Mutating a nanobody against a DNA alkylation repair protein

Target, a DNA alkylation repair protein from the Terrabacteria group: MPYIVGGYLFDKPRDVLYDLARSQNLWERRTAIVSTAYFIKQGDVADTFTIAEMLLNDDHDLIHKALGGWLREAGKKDQQELLRFLDLHAATMPRTALRYAIEHLDKAQRDHYRGMKQAM

Starting nanobody, numbered sequentially rather than by an antibody scheme: EVQLVESGGGLVQPGGSLRLSCAASGGTIGSYEVGWFRQAPGKEREFVAAIDVSEGETAYADSVKGRFTISADNSKNTAYLQMNSLKPEDTAVYYCAKADDDFNIDWGQGTLVTVSS

Co-folded model of the target and the binder:
Amino acid sequence: MPYIVGGYLFDKPRDVLYDLARSQNLWERRTAIVSTAYFIKQGDVADTFTIAEMLLNDDHDLIHKALGGWLREAGKKDQQELLRFLDLHAATMPRTALRYAIEHLDKAQRDHYRGMKQAM
Amino acid sequence: EVQLVESGGGLVQPGGSLRLSCAASGGTIGSYEVGWFRQAPGKEREFVAAIDVSEGETAYADSVKGRFTISADNSKNTAYLQMNSLKPEDTAVYYCAKADDDFNIDWGQGTLVTVSS
């Protein structure tokens, strides 16, 4: 649902995305992260990383794929913020989400974050 | 161009039900995301519900969960908002809107819902 929700919220308070991210409904949690797509296109990645952090412990594979895909897209706009996120979370985040998020990083970086599993 | 016309608004008592319709013309709704929004007097327009018409995925604002249901019928080129257990706080002009993959939102003209004793 990135187009109607994300398009609407671009120039408005975005509190509804954070409500959706906390929802008991899987599809609403997915809507929260995918609706940041338009913000990313406009260079605004902050909500993507904040919502991704809220969803890291979600158990559903559809959430893991959405997280990884949109972390990757946000990283294309701001790689330093992606690297900071991965430094904090790569060891414990879902492996599917990690695999997607690092897809466009160089080989040394991909090997580094892939190897961080349960490093703590 | 696709045009949206809302209908089904009116006066209803608290606890009552209404079904709003959003009929599209000049194109099909099957390729769009469709949403319902509302604006109460003196307040900002707010999100109510949305549906991805092709996939059937839905999302709701917290204030309407469990009471409102969004749906679409492609054969009738119409989206619906079923509103149950209505409260005075639901009083607003309700707007249907659509968006496609370029993030442009097209709005209907609105239909008034008044929930009052």

All structures and outcomes here were computed, and none was measured.

Step 1. With G35L+F103D in CDR1 and CDR3, the modelled interface deteriorated sharply. Binder G35 had grazed target I4, and binder F103 had rested against target Y3 and Y38. The variant had no reliable pose. Crowding by leucine or a charge in place of the ring could have been responsible, and the starting nanobody remained the working design.

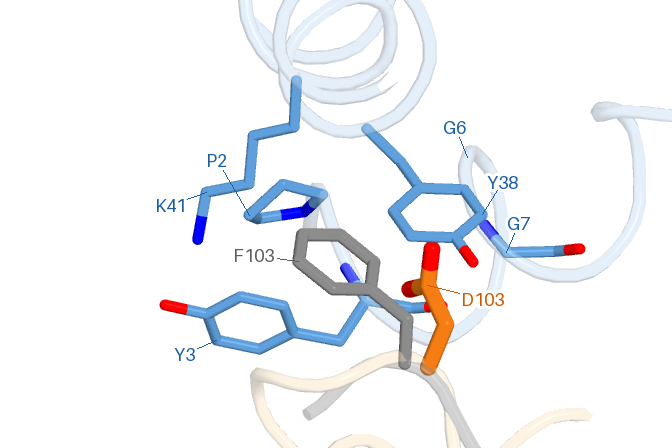
F103D near target Y3 and Y38, with the variant laid onto the earlier pose (in close-ups, old side chains are gray, new ones orange and target residues blue). Throughout, dashed lines are the polar contacts of just the one model drawn; the text counts only contacts that most of the models share.

Step 2. The CDR3 mutations A99G+D100R+F103Y outperformed the start in silico and became the working design. Binder Y103 kept the contacts with target Y3 and Y38 and added P2, G7 and K41. Binder G99 only brushed target Y3 and I4, where alanine had packed, and R100 stayed marginal. Binder D101 and I105 loosened from target Y3 and G7, respectively. Tyrosine's wider reach was a plausible cause, but no mutation was isolated.

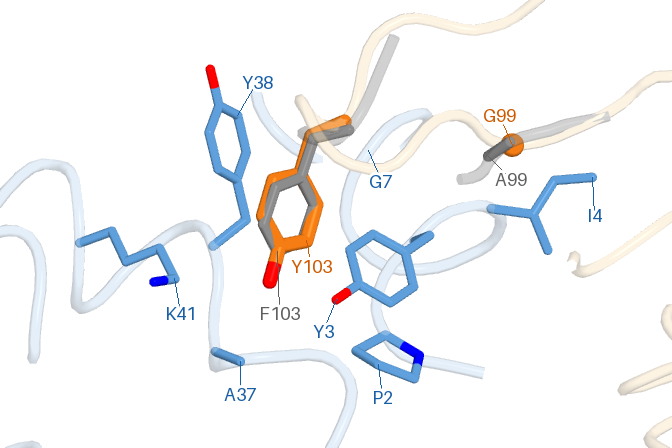
F103Y and A99G with target P2, Y3, I4, G7, A37, Y38 and K41.

Step 3. Y103E gave much lower predicted affinity and was dropped. The binder's broad ring contact shrank to a backbone hydrogen bond with target Y3. New contacts elsewhere, including a salt bridge from binder D101 to target K41, did not compensate. The aromatic patch apparently suited a ring better than a carboxylate.

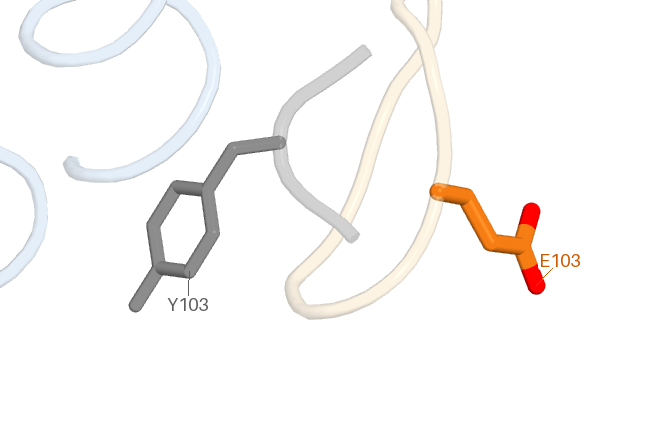
Y103E, with the old binder laid onto the new pose and no target residue close enough to draw.

Step 4. A50I+D102W, in CDR2 and CDR3, underperformed badly in silico and was discarded. Binder A50 had lightly touched target M1 and I4, while D102 had no stable partner. Both replacements added bulk, but without a dependable pose neither could be singled out.

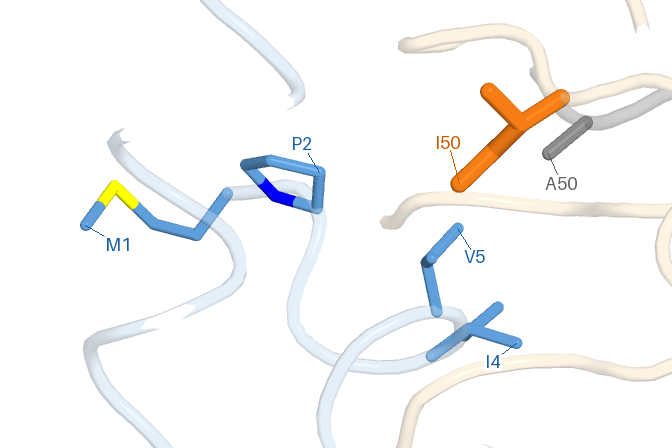
A50I with target M1, P2, I4 and V5.

Step 5. Under D102E alone, the modelled interface deteriorated severely, and the mutation was rejected. The binder gained just one methylene at a position without steady target contact, yet could no longer be placed with confidence. Contacts did not explain this; aspartate may have helped shape CDR3.

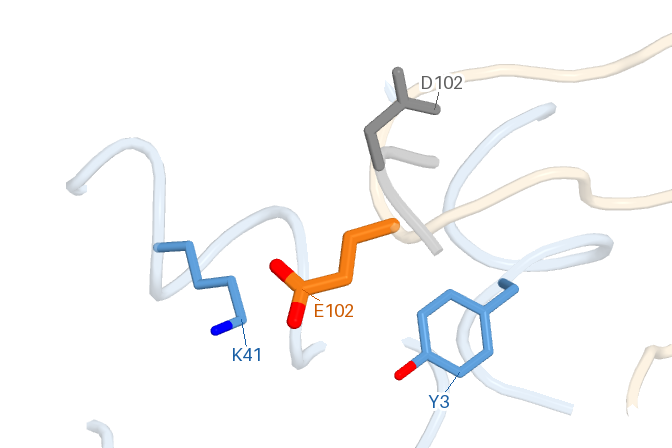
D102E near target Y3 and K41, with the variant laid onto the earlier pose.

Step 6. For E57D in CDR2, predicted affinity was far lower, so glutamate stayed. Both binder side chains lay against target W27 and formed a salt bridge with target R30. Elsewhere, binder A50 gained target I4 and binder Y103 lost target G7. These small shifts did not readily account for so large a loss.

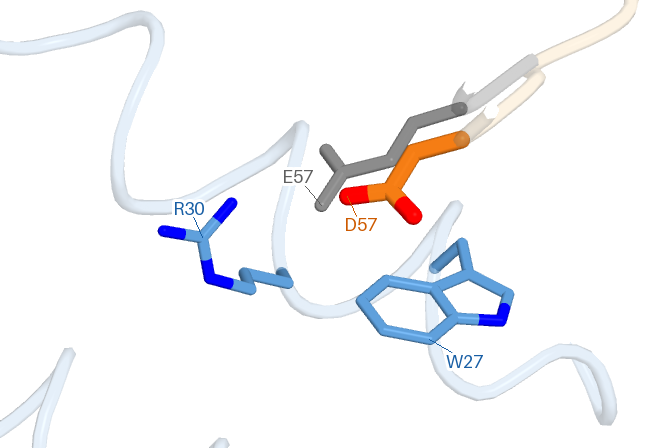
E57D with target W27 and R30.

Step 7. G99I in CDR3 underperformed by a wide margin in silico and was set aside. Binder G99 had sat just within reach of target Y3 and I4, and isoleucine left no credible pose. Since alanine had also fitted here, the space probably admitted only small residues.

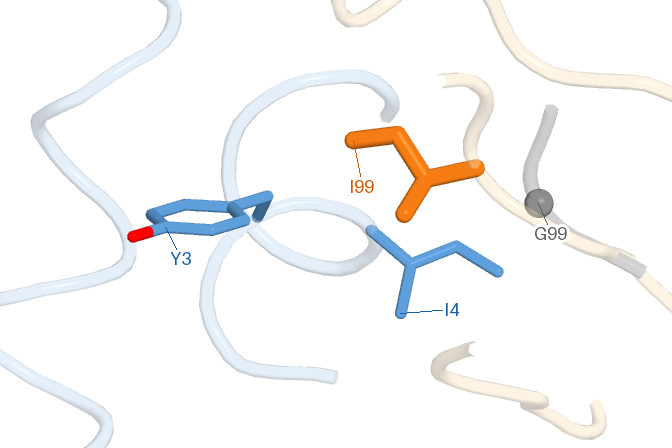
G99I with target Y3 and I4.

Step 8. The CDR3 combination A97Y+R100A+Y103V made the modelled interface deteriorate greatly and was not kept. Binder A97 had contacted target I4, R100 had skimmed target Y3, and Y103 had covered the patch around target Y38. No reliable pose remained. Crowding at 97 and ring loss at 103 were both plausible causes.

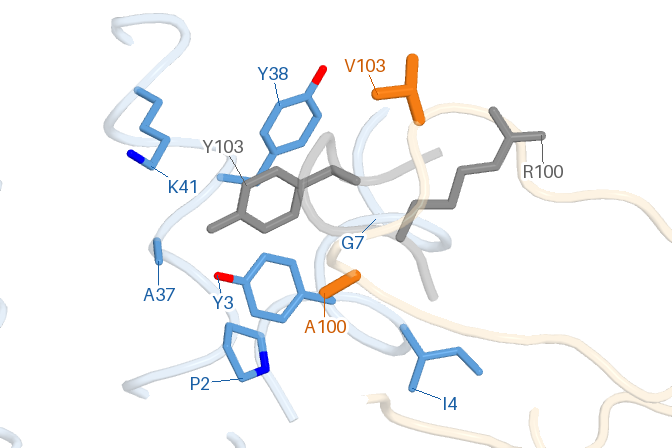
Y103V and R100A near target Y3, Y38 and K41, with the variant laid onto the earlier pose.

Step 9. With R100H+D102F, predicted affinity was again much lower, and the working design stood. Neither original binder residue had engaged the target firmly, yet the variant's placement was uncertain. The result fitted a structural role for D102, although histidine could have contributed.

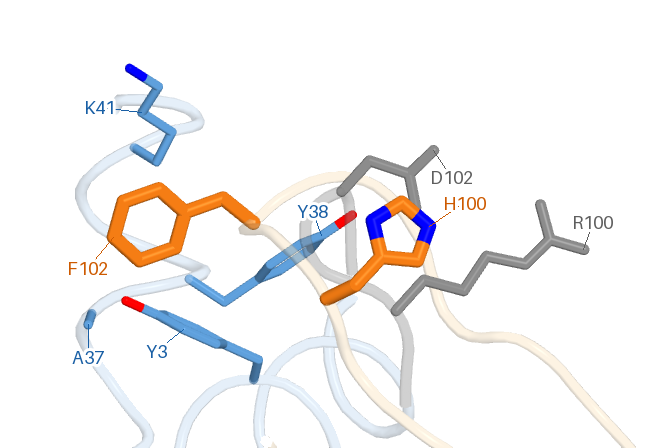
D102F and R100H with target Y3, A37, Y38 and K41.

Step 10. D101L in CDR3 improved the modelled interface and was carried forward. Binder D101 had only grazed target Y3, whereas leucine settled against it. A nonpolar side chain presumably suited the aromatic ring better than a carboxylate, which is costly to strip of water.

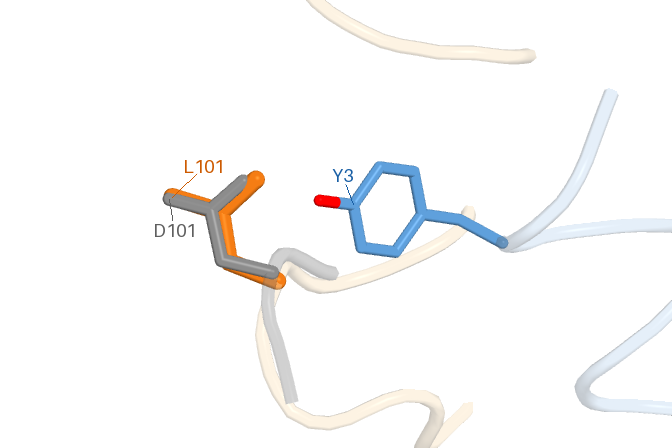
D101L with target Y3.

Step 11. V34F+T58N+Y103R, spanning the three CDRs, underperformed heavily in silico and was discarded. Binder V34 had been marginal to target I4, and T58 to target M1 and E28. Binder Y103 had lain against target P2, Y3, G7 and Y38. With no trustworthy pose, losing that ring was a likely but unisolated cause.

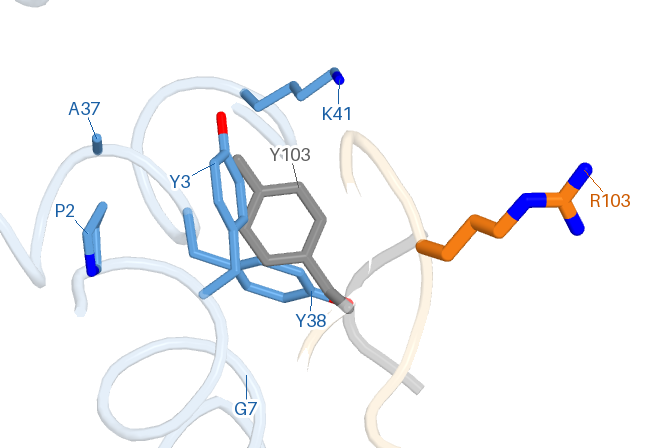
Y103R with target P2, Y3, G7, A37, Y38 and K41.

Step 12. T58S in CDR2 left predicted affinity essentially unchanged and was not adopted. Like threonine, the binder's serine only brushed target M1 and E28, now along with W27. Binder E33 gained a hydrogen bond to the target M1 backbone without evident benefit. Threonine's methyl group seemed to matter little.

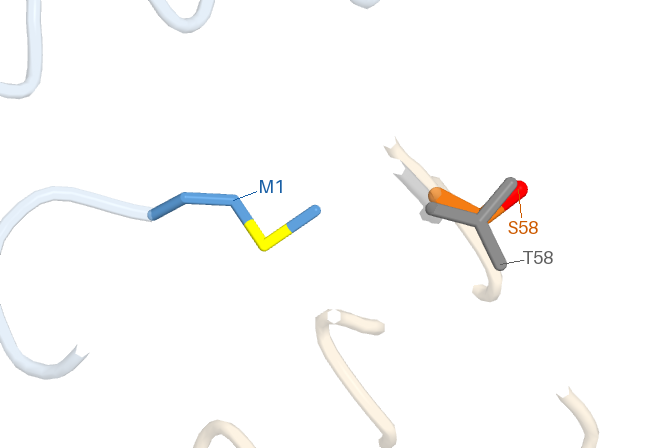
T58S with target M1.

Step 13. After E33Y+L101F, the modelled interface deteriorated drastically, and both mutations were dropped. Binder E33 in CDR1 had nestled against target M1, Y3 and I4, hydrogen bonding to the backbone of the latter two, while binder L101 had contacted target Y3. No convincing pose survived. Losing the carboxylate may have removed an anchor, though phenylalanine could also have crowded the site.

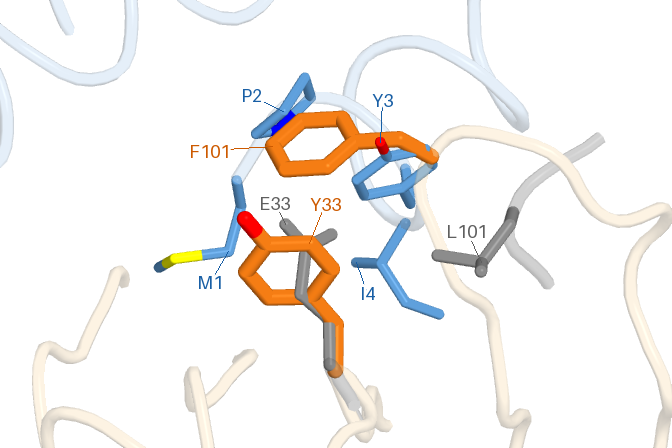
E33Y and L101F near target M1, P2, Y3 and I4, with the variant laid onto the earlier pose.

Step 14. V34I in CDR1 performed about as well as the working design in silico, and valine was retained. The position lost its faint contact with target I4, while binder D52 gained target M1 and binder I105 gained target I4. This peripheral site appeared to tolerate a slightly larger aliphatic residue.

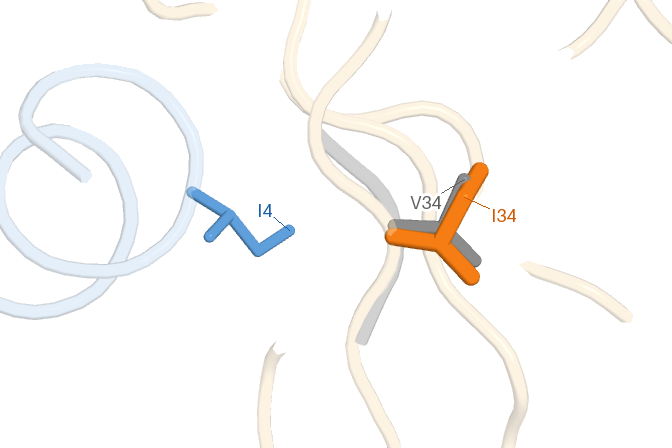
V34I with target I4.

Step 15. Reverting with Y103F gave lower predicted affinity, so tyrosine stayed. Both binder rings contacted target P2, Y3, G7 and Y38. The comparison isolated a benefit from the hydroxyl, although the contacts did not reveal its source.

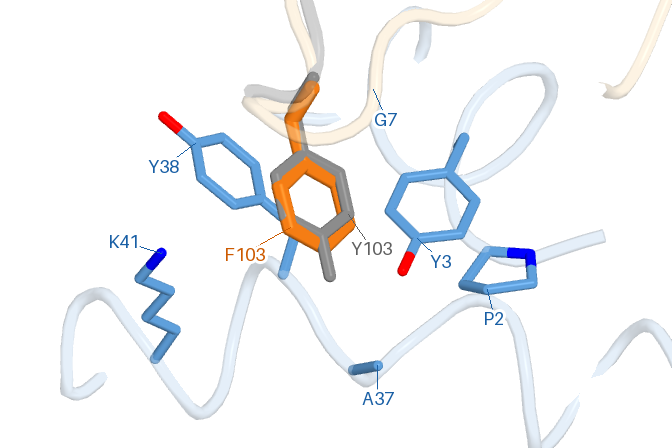
Y103F with target P2, Y3, G7, A37, Y38 and K41.

Step 16. E33D+R100K underperformed markedly in silico and was rejected. Binder D33 kept the backbone hydrogen bonds and packing at target Y3 and I4 but lost M1. Binder K100 remained marginal to target Y3, and binder I105 gained target I4 and G7. Aspartate may have been too short, but lysine's effect was not separated.

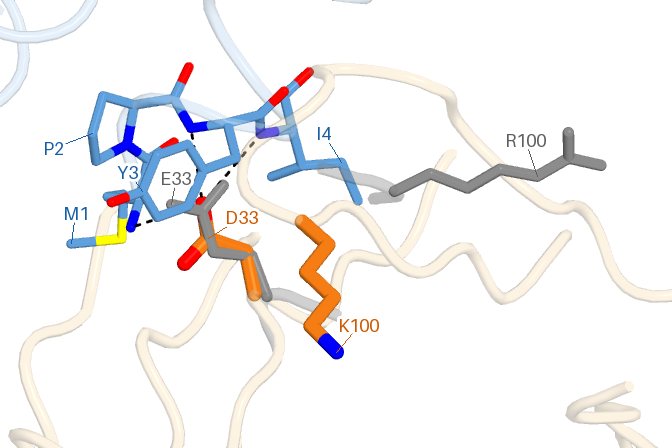
E33D and R100K with target M1, P2, Y3 and I4.

Step 17. With Y103T, the modelled interface deteriorated steeply, leaving the working design unchanged. The binder lost its ring against target P2, Y3, G7 and Y38, and no dependable pose was found. A hydroxyl on a short side chain apparently could not replace the aromatic surface.

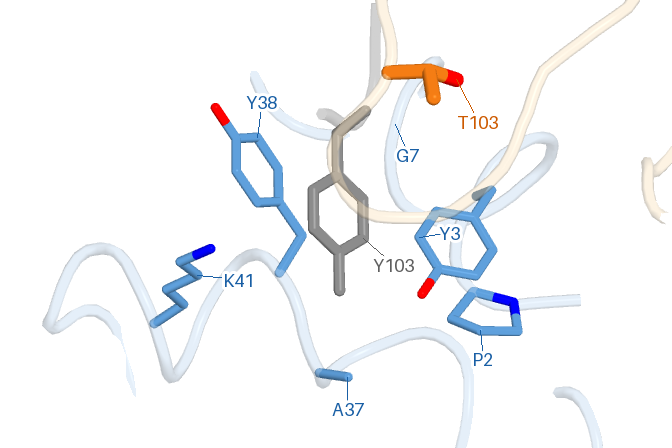
Y103T near target P2, Y3, G7 and Y38, with the variant laid onto the earlier pose.

Step 18. For E57I+I105L, in CDR2 and CDR3, predicted affinity was higher, and both mutations were kept. Binder I57 stayed against target W27 but gave up the salt bridge to R30. Binder L105 reached target I4 and G7 as well as Y8, while binder Y103 lost G7. Nonpolar packing may have outweighed the lost charge pair, though neither mutation was tested alone.

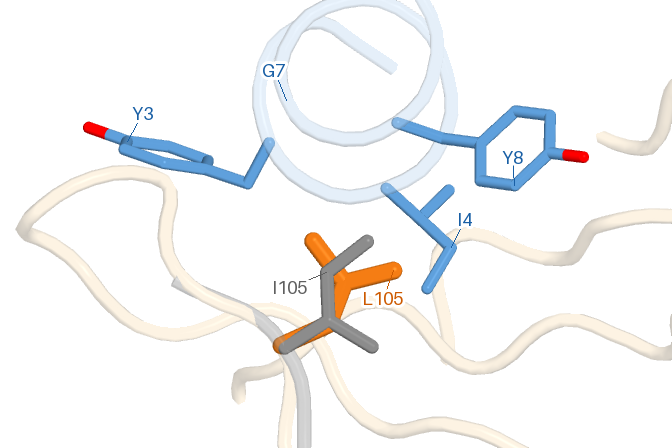
I105L with target Y3, I4, G7 and Y8.

The best design overall carried E57I+A99G+D100R+D101L+F103Y+I105L. It far outperformed the start in silico and had a confidently predicted interface.

Final nanobody: EVQLVESGGGLVQPGGSLRLSCAASGGTIGSYEVGWFRQAPGKEREFVAAIDVSEGITAYADSVKGRFTISADNSKNTAYLQMNSLKPEDTAVYYCAKGRLDYNLDWGQGTLVTVSS

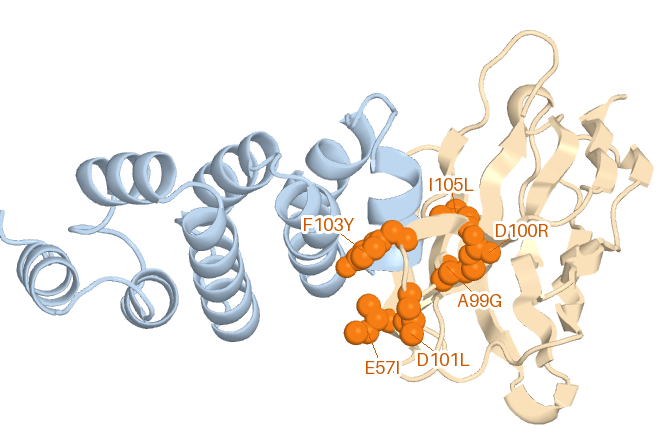
The whole final complex, with the target pale blue, the binder pale orange and side chains that differ from the start as orange spheres.

The predictions favored a binder that covered the target's largely nonpolar N-terminal residues, M1 to Y8. Binder 103 was best as tyrosine, against target P2, Y3 and Y38, and binder 101 did better as leucine against target Y3. Binder E33 supplied hydrogen bonds to the backbone of target Y3 and I4. The favored design also placed binder L105 against target I4, G7 and Y8, and binder I57 against target W27, without needing a salt bridge to R30.

The binder's framework, never mutated, carried the rest. Its aromatic F37, F47 and W107 together covered target I4, V5, Y8 and V16. The backbones of binder R45 and Y60 hydrogen bonded to target Y8 and E28, respectively, and binder K65 formed a salt bridge with that E28. Binder D62 remained near the like-charged target D19, an untested possible liability.

The predictions argued against nonaromatic residues at binder 103, bulk at 99, aspartate at 57 and replacing D102 despite its lack of steady contact. Changing E33 or enlarging G35, A50 or A97 was also disfavored, though only in combination with other mutations.